A tyrosine on a loop near the end of the target, next to a phenylalanine, is the landmark of this binding site. The target is adenosylmethionine decarboxylase from the Patescibacteria group, and the binder is a 64-residue minibinder. Every structure and binding effect here is computed, not measured.

Target: MPDQNQVGFGLHLTLDGYGGPKNTLADKNLVTKALHQLPDLLNMQRITKPQVIWYSGMIPEDCGVSGIVMIAESHISIHTFSEKNFLTADVYSCKIFDTEKTINYFKKHFSLKELEINIIRRGLKFPKTVVHKSNDEKLQVLLPPVFRNQNHYFQVIRA

Starting binder: MIRPTPEFRRASRAERIRRAREMRANARTEEERVVALALFVIAVTGSDEAELTKRGNQTTIRAR

Residues numbered up to 64 here belong to the binder, and higher numbers to the target. The binder's first strand pairs with the target strand just after that tyrosine, Y153, and its last strand pairs with the stretch from L115 to R121. In between, its helices meet Y153, F154 and the target helix around I103. Each step mutates the baseline, the best design so far.

## Step 1: Positions 61 and 64

Problem: I61 makes a backbone hydrogen bond to I117, and R64 grazes E114. Would you expect I61→L/R64→E to help the binder engage the target?

Solution: No, it should hinder engagement badly, and no reliable complex emerges. Leucine favors strands less than isoleucine does, and E64 could repel E114. Either might be responsible.

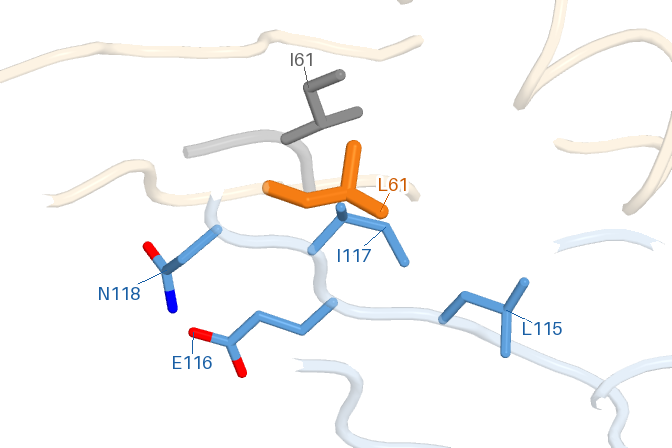
I61→L laid onto the earlier pose beside L115 to N118, with the old side chain gray, the new one orange and target residues blue. In every panel, a dashed line is a polar contact in that particular model; the description keeps to bonds found in a majority of the models.

## Step 2: Positions 13 and 35

Problem: R13 sits near the like-charged K107, and V35 rests against F154. Is R13→E/V35→I likely to gain or lose affinity?

Solution: It is predicted to gain, and becomes the baseline. E13 forms a salt bridge with K108, I35 stays against F154, and E22 picks up a hydrogen bond to Y153. Trading repulsion for attraction plausibly helps, though the larger hydrophobe may contribute too.

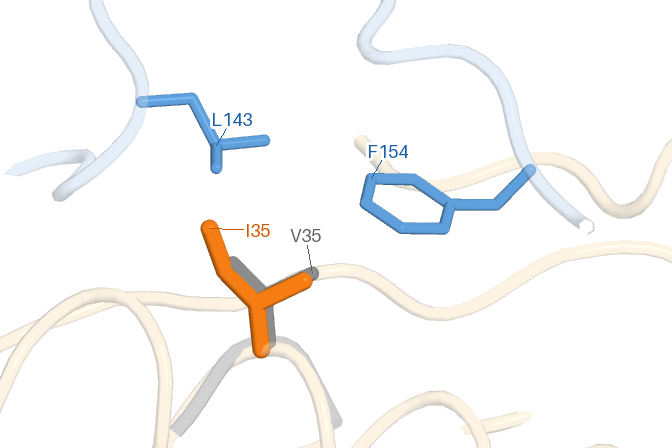
V35→I near L143 and F154, with the old binder laid onto the new pose.

## Step 3: Positions 19 and 23

Problem: R19 leans on Y153, and M23 on both Y153 and F154. Can I order R19→M/M23→A without worrying about losing binding?

Solution: Yes, predicted binding holds about steady, and the baseline stays. M19 still meets Y153, while A23 has no lasting hold on the target. New contacts elsewhere, including E22 against Y153, may compensate.

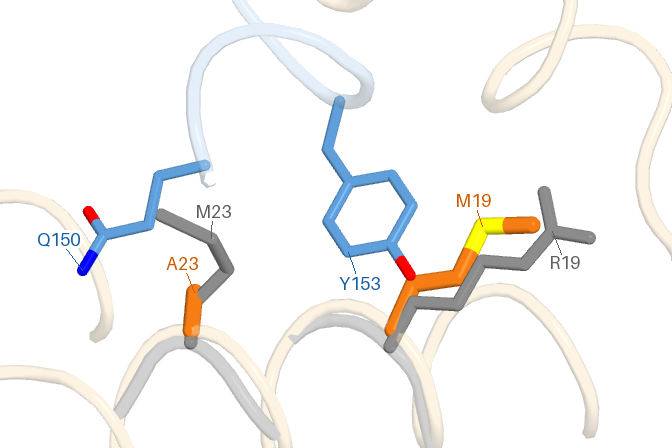
R19→M/M23→A near Q150 and Y153, with the old binder laid onto the new pose.

## Step 4: Positions 8 and 13

Problem: F8 lies against Y153, and E13 pairs with K108. Does F8→Q/E13→Y weaken or strengthen binding?

Solution: It weakens predicted binding. Q8 still reaches Y153, but Y13 only skims N104. The binder moves, and Y153 loses its contacts with E22 and L39. Giving up an aromatic partner for Y153 and a salt bridge could each cost something.

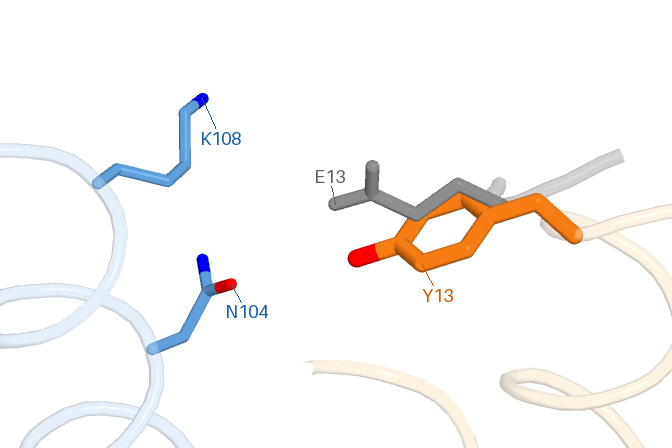
E13→Y beside N104 and K108.

## Step 5: Positions 37 and 58

Problem: L37 nestles against I103 and I119, while Q58 hydrogen-bonds to N118 and touches I120. Would L37→V/Q58→S count as affinity maturation?

Solution: No, it erodes predicted affinity. V37 and S58 make only glancing contact, and the hydrogen bond from 58 disappears. Both side chains seem too short to reach their partners.

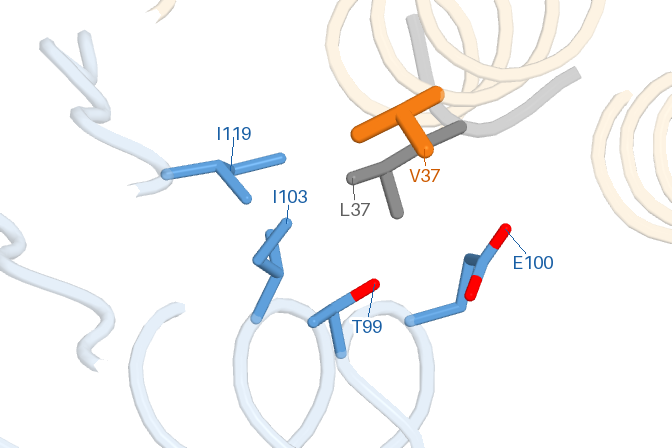
L37→V among T99, E100, I103 and I119.

## Step 6: Positions 13 and 31

Problem: E13 has its salt bridge to K108, and E31 brushes L143 and P144. What does E13→F/E31→K do to affinity?

Solution: Predicted affinity falls sharply, and the binder finds no dependable placement. Both aromatics tried at 13 have now accompanied a loss, which suggests the acid is useful, though the charge reversal at 31 may also hurt.

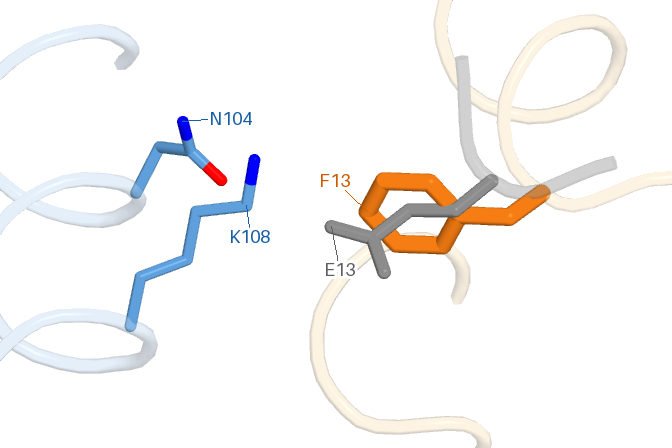
E13→F beside N104 and K108.

## Step 7: Positions 23 and 58

Problem: M23 contacts Y153 and F154, and Q58 hydrogen-bonds to N118. Would you expect M23→Q/Q58→D to help engagement?

Solution: No, it should hinder it. Q23 keeps both aromatic neighbors, but D58 holds only I120, and the adjacent N57 loses its backbone pairing with R121. Since alanine at 23 was tolerated in step 3, suspicion leans toward shortening Q58.

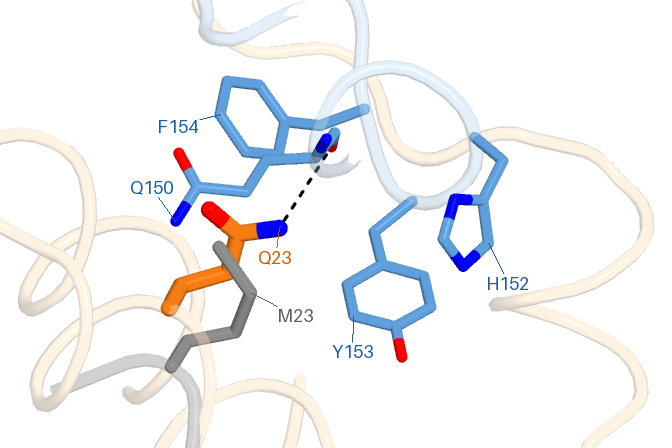
M23→Q near Q150, H152, Y153 and F154.

## Step 8: Positions 4 and 45

Problem: P4 lightly touches Y153 and F154, and T45 sits against L115. Is P4→V/T45→L likely to gain or lose affinity?

Solution: A gain is predicted, and this becomes the baseline. V4 remains peripheral, but L45 spans K107, K113 and L115, and R64 settles against E114. Leucine probably suits the greasy surface formed by L115 and the lysines' carbon chains, though valine could also help the first strand.

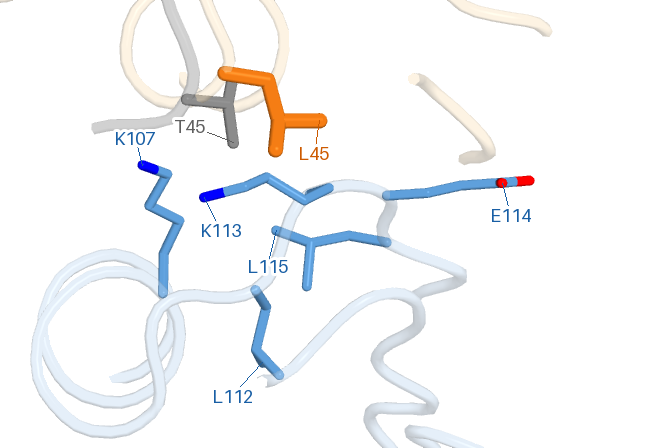
T45→L beside K107 and L112 to L115.

## Step 9: Positions 7 and 31

Problem: E7 skims H152, and in this baseline E31 forms a salt bridge with R158. Can I order E7→K/E31→Y without worrying about losing binding?

Solution: No, binding is expected to drop. K7 reaches Y153, and Y31 lies against P144, P145 and F147. However, the R158 salt bridge goes, as do those from E30 to R121 and R24 to D98. The added packing apparently fails to repay the lost charge pairs.

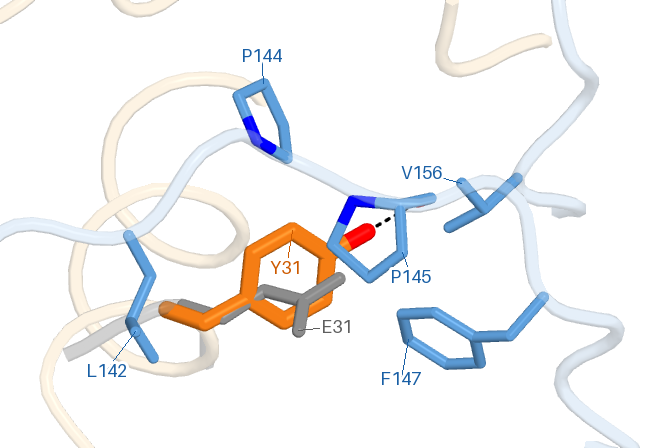
E31→Y near P144, P145 and F147, with the old binder laid onto the new pose.

## Step 10: Positions 5 and 27

Problem: T5 hydrogen-bonds to the backbone of H152 and Y153, and A27 just reaches F147. Does T5→Q/A27→Y weaken or strengthen binding?

Solution: It greatly weakens predicted binding. Q5 keeps the backbone pairing with Y153 but loses the side-chain hydrogen bonds, and Y27 finds no consistent partner. Threonine's short reach probably places its hydroxyl just where the target loop needs it, though a bulky residue at 27 may share the blame.

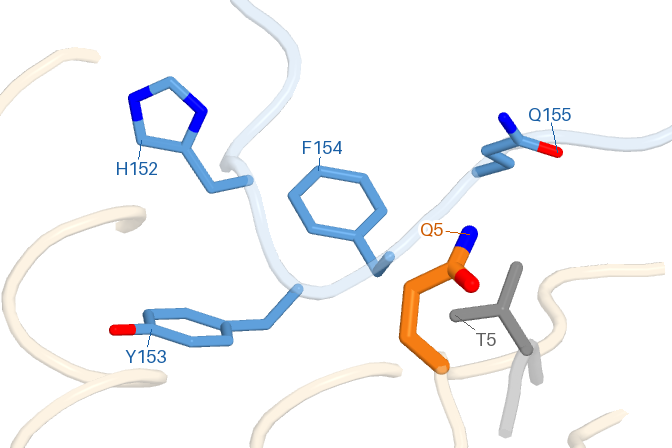
T5→Q beside H152 to Q155.

## Step 11: Positions 19 and 45

Problem: R19 rests on Y153, and L45 covers K107, K113 and L115. Would R19→M/L45→V be an affinity-maturing change?

Solution: No, modelled affinity erodes. M19 keeps Y153, but V45 reaches only L115, and R64 comes away from E114. M19 was tolerated in step 3, so the shorter side chain at 45 is the likelier cause.

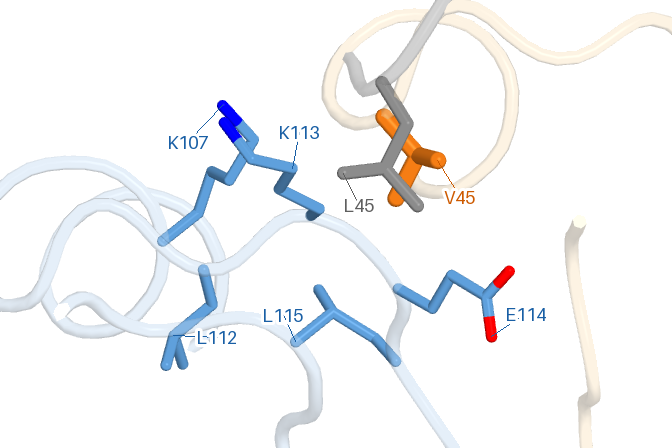
L45→V beside K107 and L112 to L115.

## Step 12: Positions 27 and 61

Problem: A27 grazes F147, and the backbone of I61 pairs with I117. How does A27→V/I61→F affect affinity?

Solution: Computed affinity decreases steeply, with no trustworthy complex to inspect. A ring at 61 might crowd the paired strands, or the loop at 27 might need a small residue.

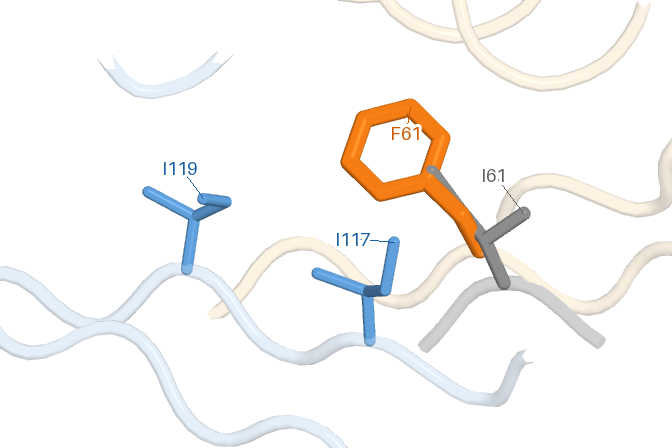
I61→F beside I117 and I119.

## Step 13: Positions 22 and 61

Problem: E22 now has no persistent target partner, while I61 pairs with I117. Would you expect E22→D/I61→T to help engagement?

Solution: No, it should hinder it severely, and the binding mode again becomes uncertain. Threonine is branched like isoleucine, but smaller and polar. With leucine, phenylalanine and threonine all faring this way, isoleucine's shape and hydrophobicity may both matter, although none was tested alone.

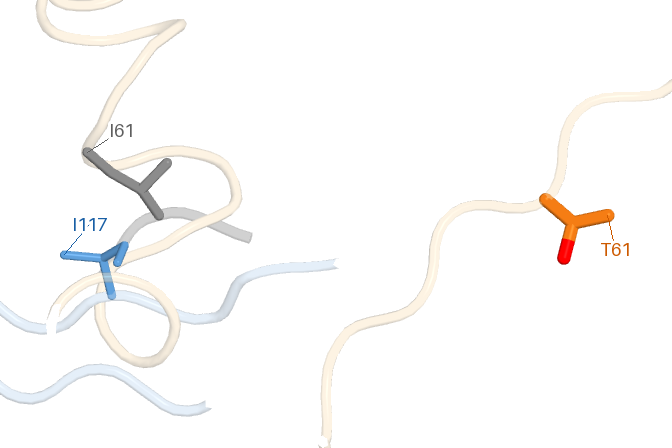
I61→T beside I117, with the variant laid onto the earlier pose.

## Step 14: Positions 26 and 60

Problem: N26 touches F147, and T60 hydrogen-bonds to N118. Is N26→F/T60→Q likely to gain or lose affinity?

Solution: It is predicted to lose. F26 meets P144 instead, and Q60 touches N118 without the hydrogen bond. R24 also loses its salt bridges to D98 and E100. These lost polar links may explain the decline.

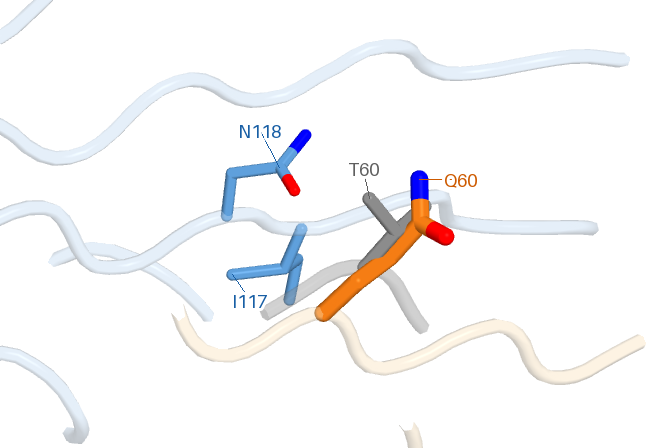
T60→Q beside I117 and N118.

## Step 15: Positions 37 and 45

Problem: L37 sits against I103 and I119, and L45 against K107, K113 and L115. Can I order L37→F/L45→I without worrying about losing binding?

Solution: No, predicted binding drops a long way. F37 adds T99 and E100, and I45 adds E114, yet F40 leaves N104 and V41 leaves I103. The bulky ring or the differently branched isoleucine may stop this helix from seating properly, so touching more residues need not mean a better fit.

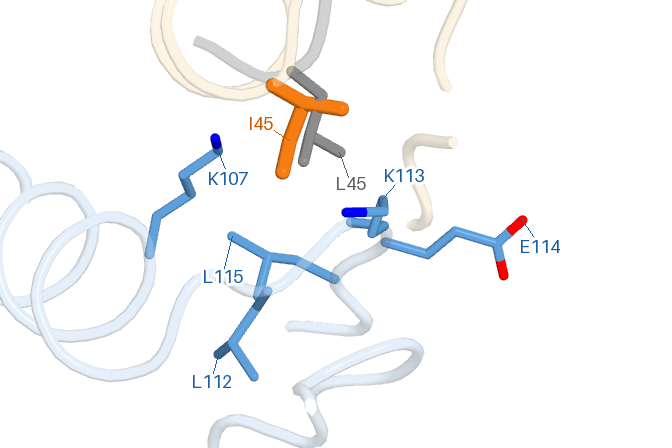
L45→I beside K107 and L112 to L115.

## Step 16: Positions 19 and 44

Problem: R19 leans on Y153, and V44 on N104 and K107. Does R19→W/V44→I weaken or strengthen binding?

Solution: It strengthens predicted binding and becomes the baseline. W19 lies against Y153, and I44 keeps K107 but not N104. T5 also regains contact with F154. Tryptophan's broad ring plausibly suits the tyrosine, but the contacts do not show which mutation earns the gain.

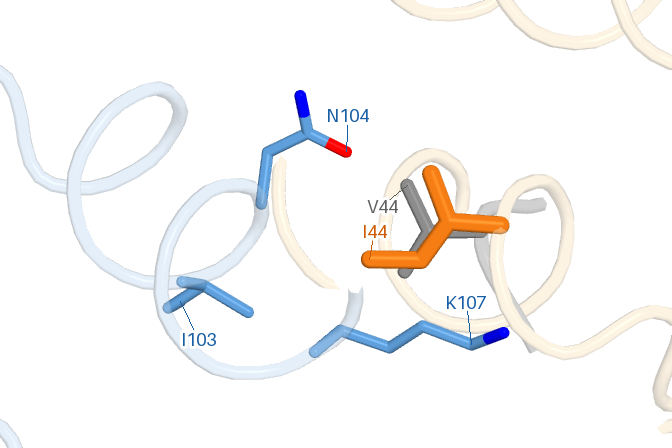
V44→I near I103, N104 and K107.

## Step 17: Positions 21 and 62

Problem: R21 forms a salt bridge with E100, and R62 with E116. Would R21→K/R62→P mature affinity?

Solution: No, predicted affinity erodes heavily, and no credible bound arrangement remains. Lysine keeps the charge at 21, whereas proline removes it at 62 and lacks the backbone NH that a regular strand needs. That makes proline the stronger suspect.

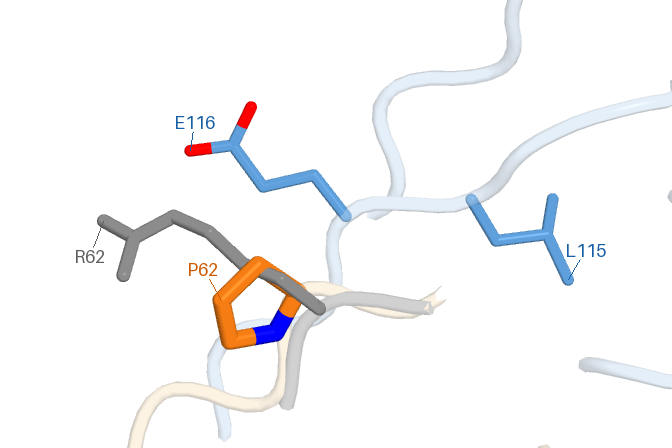
R62→P beside L115 and E116.

## What this target wants

The best design comes from step 16 and carries P4→V/R13→E/R19→W/V35→I/V44→I/T45→L. It is predicted to bind far better than the start, with a confidently modelled interface.

Final binder: MIRVTPEFRRASEAERIRWAREMRANARTEEERVIALALFVIAILGSDEAELTKRGNQTTIRAR

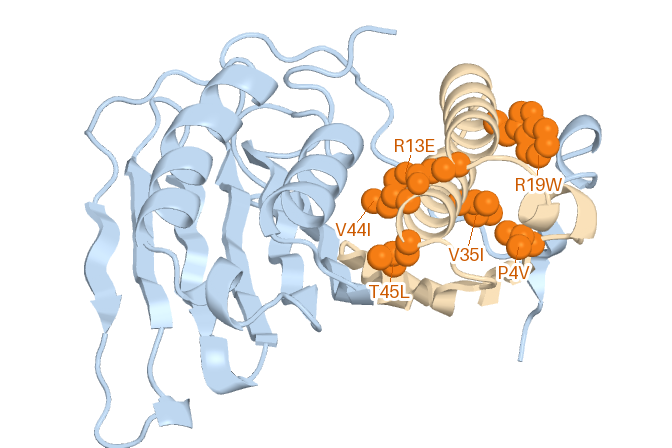
The final complex, with the target pale blue, the binder pale orange and the side chains that differ from the start as orange spheres.

Mutations always came in pairs, so single-position preferences are inferences. The predictions favor keeping both strand pairings: binder residues 1 to 5 along Y153 to I157, and 57 to 63 along L115 to R121. They favor isoleucine at 61, and the hydrogen bonds of T5 to the H152 backbone and of Q58 and T60 to N118.

Around Y153 and F154, they favor aromatics at 8 and 19 and hydrophobes at 35 and 39, while 23 looks more forgiving. Against the target helix and L115, they favor leucine at 37 and 45, alongside F40, V41 and I44.

Favored charges complement the target: an acid at 13 near K107 and K108, acids at 30 and 31 near R121 and R158, arginines at 21 and 24 facing E100 and D98, and arginines at 62 and 64 facing E116 and E114. The predictions argue against proline in the last strand, shortening 37, 45 or 58, enlarging 27 or 37, and trading a salt bridge or well-placed hydrogen bond for bulk.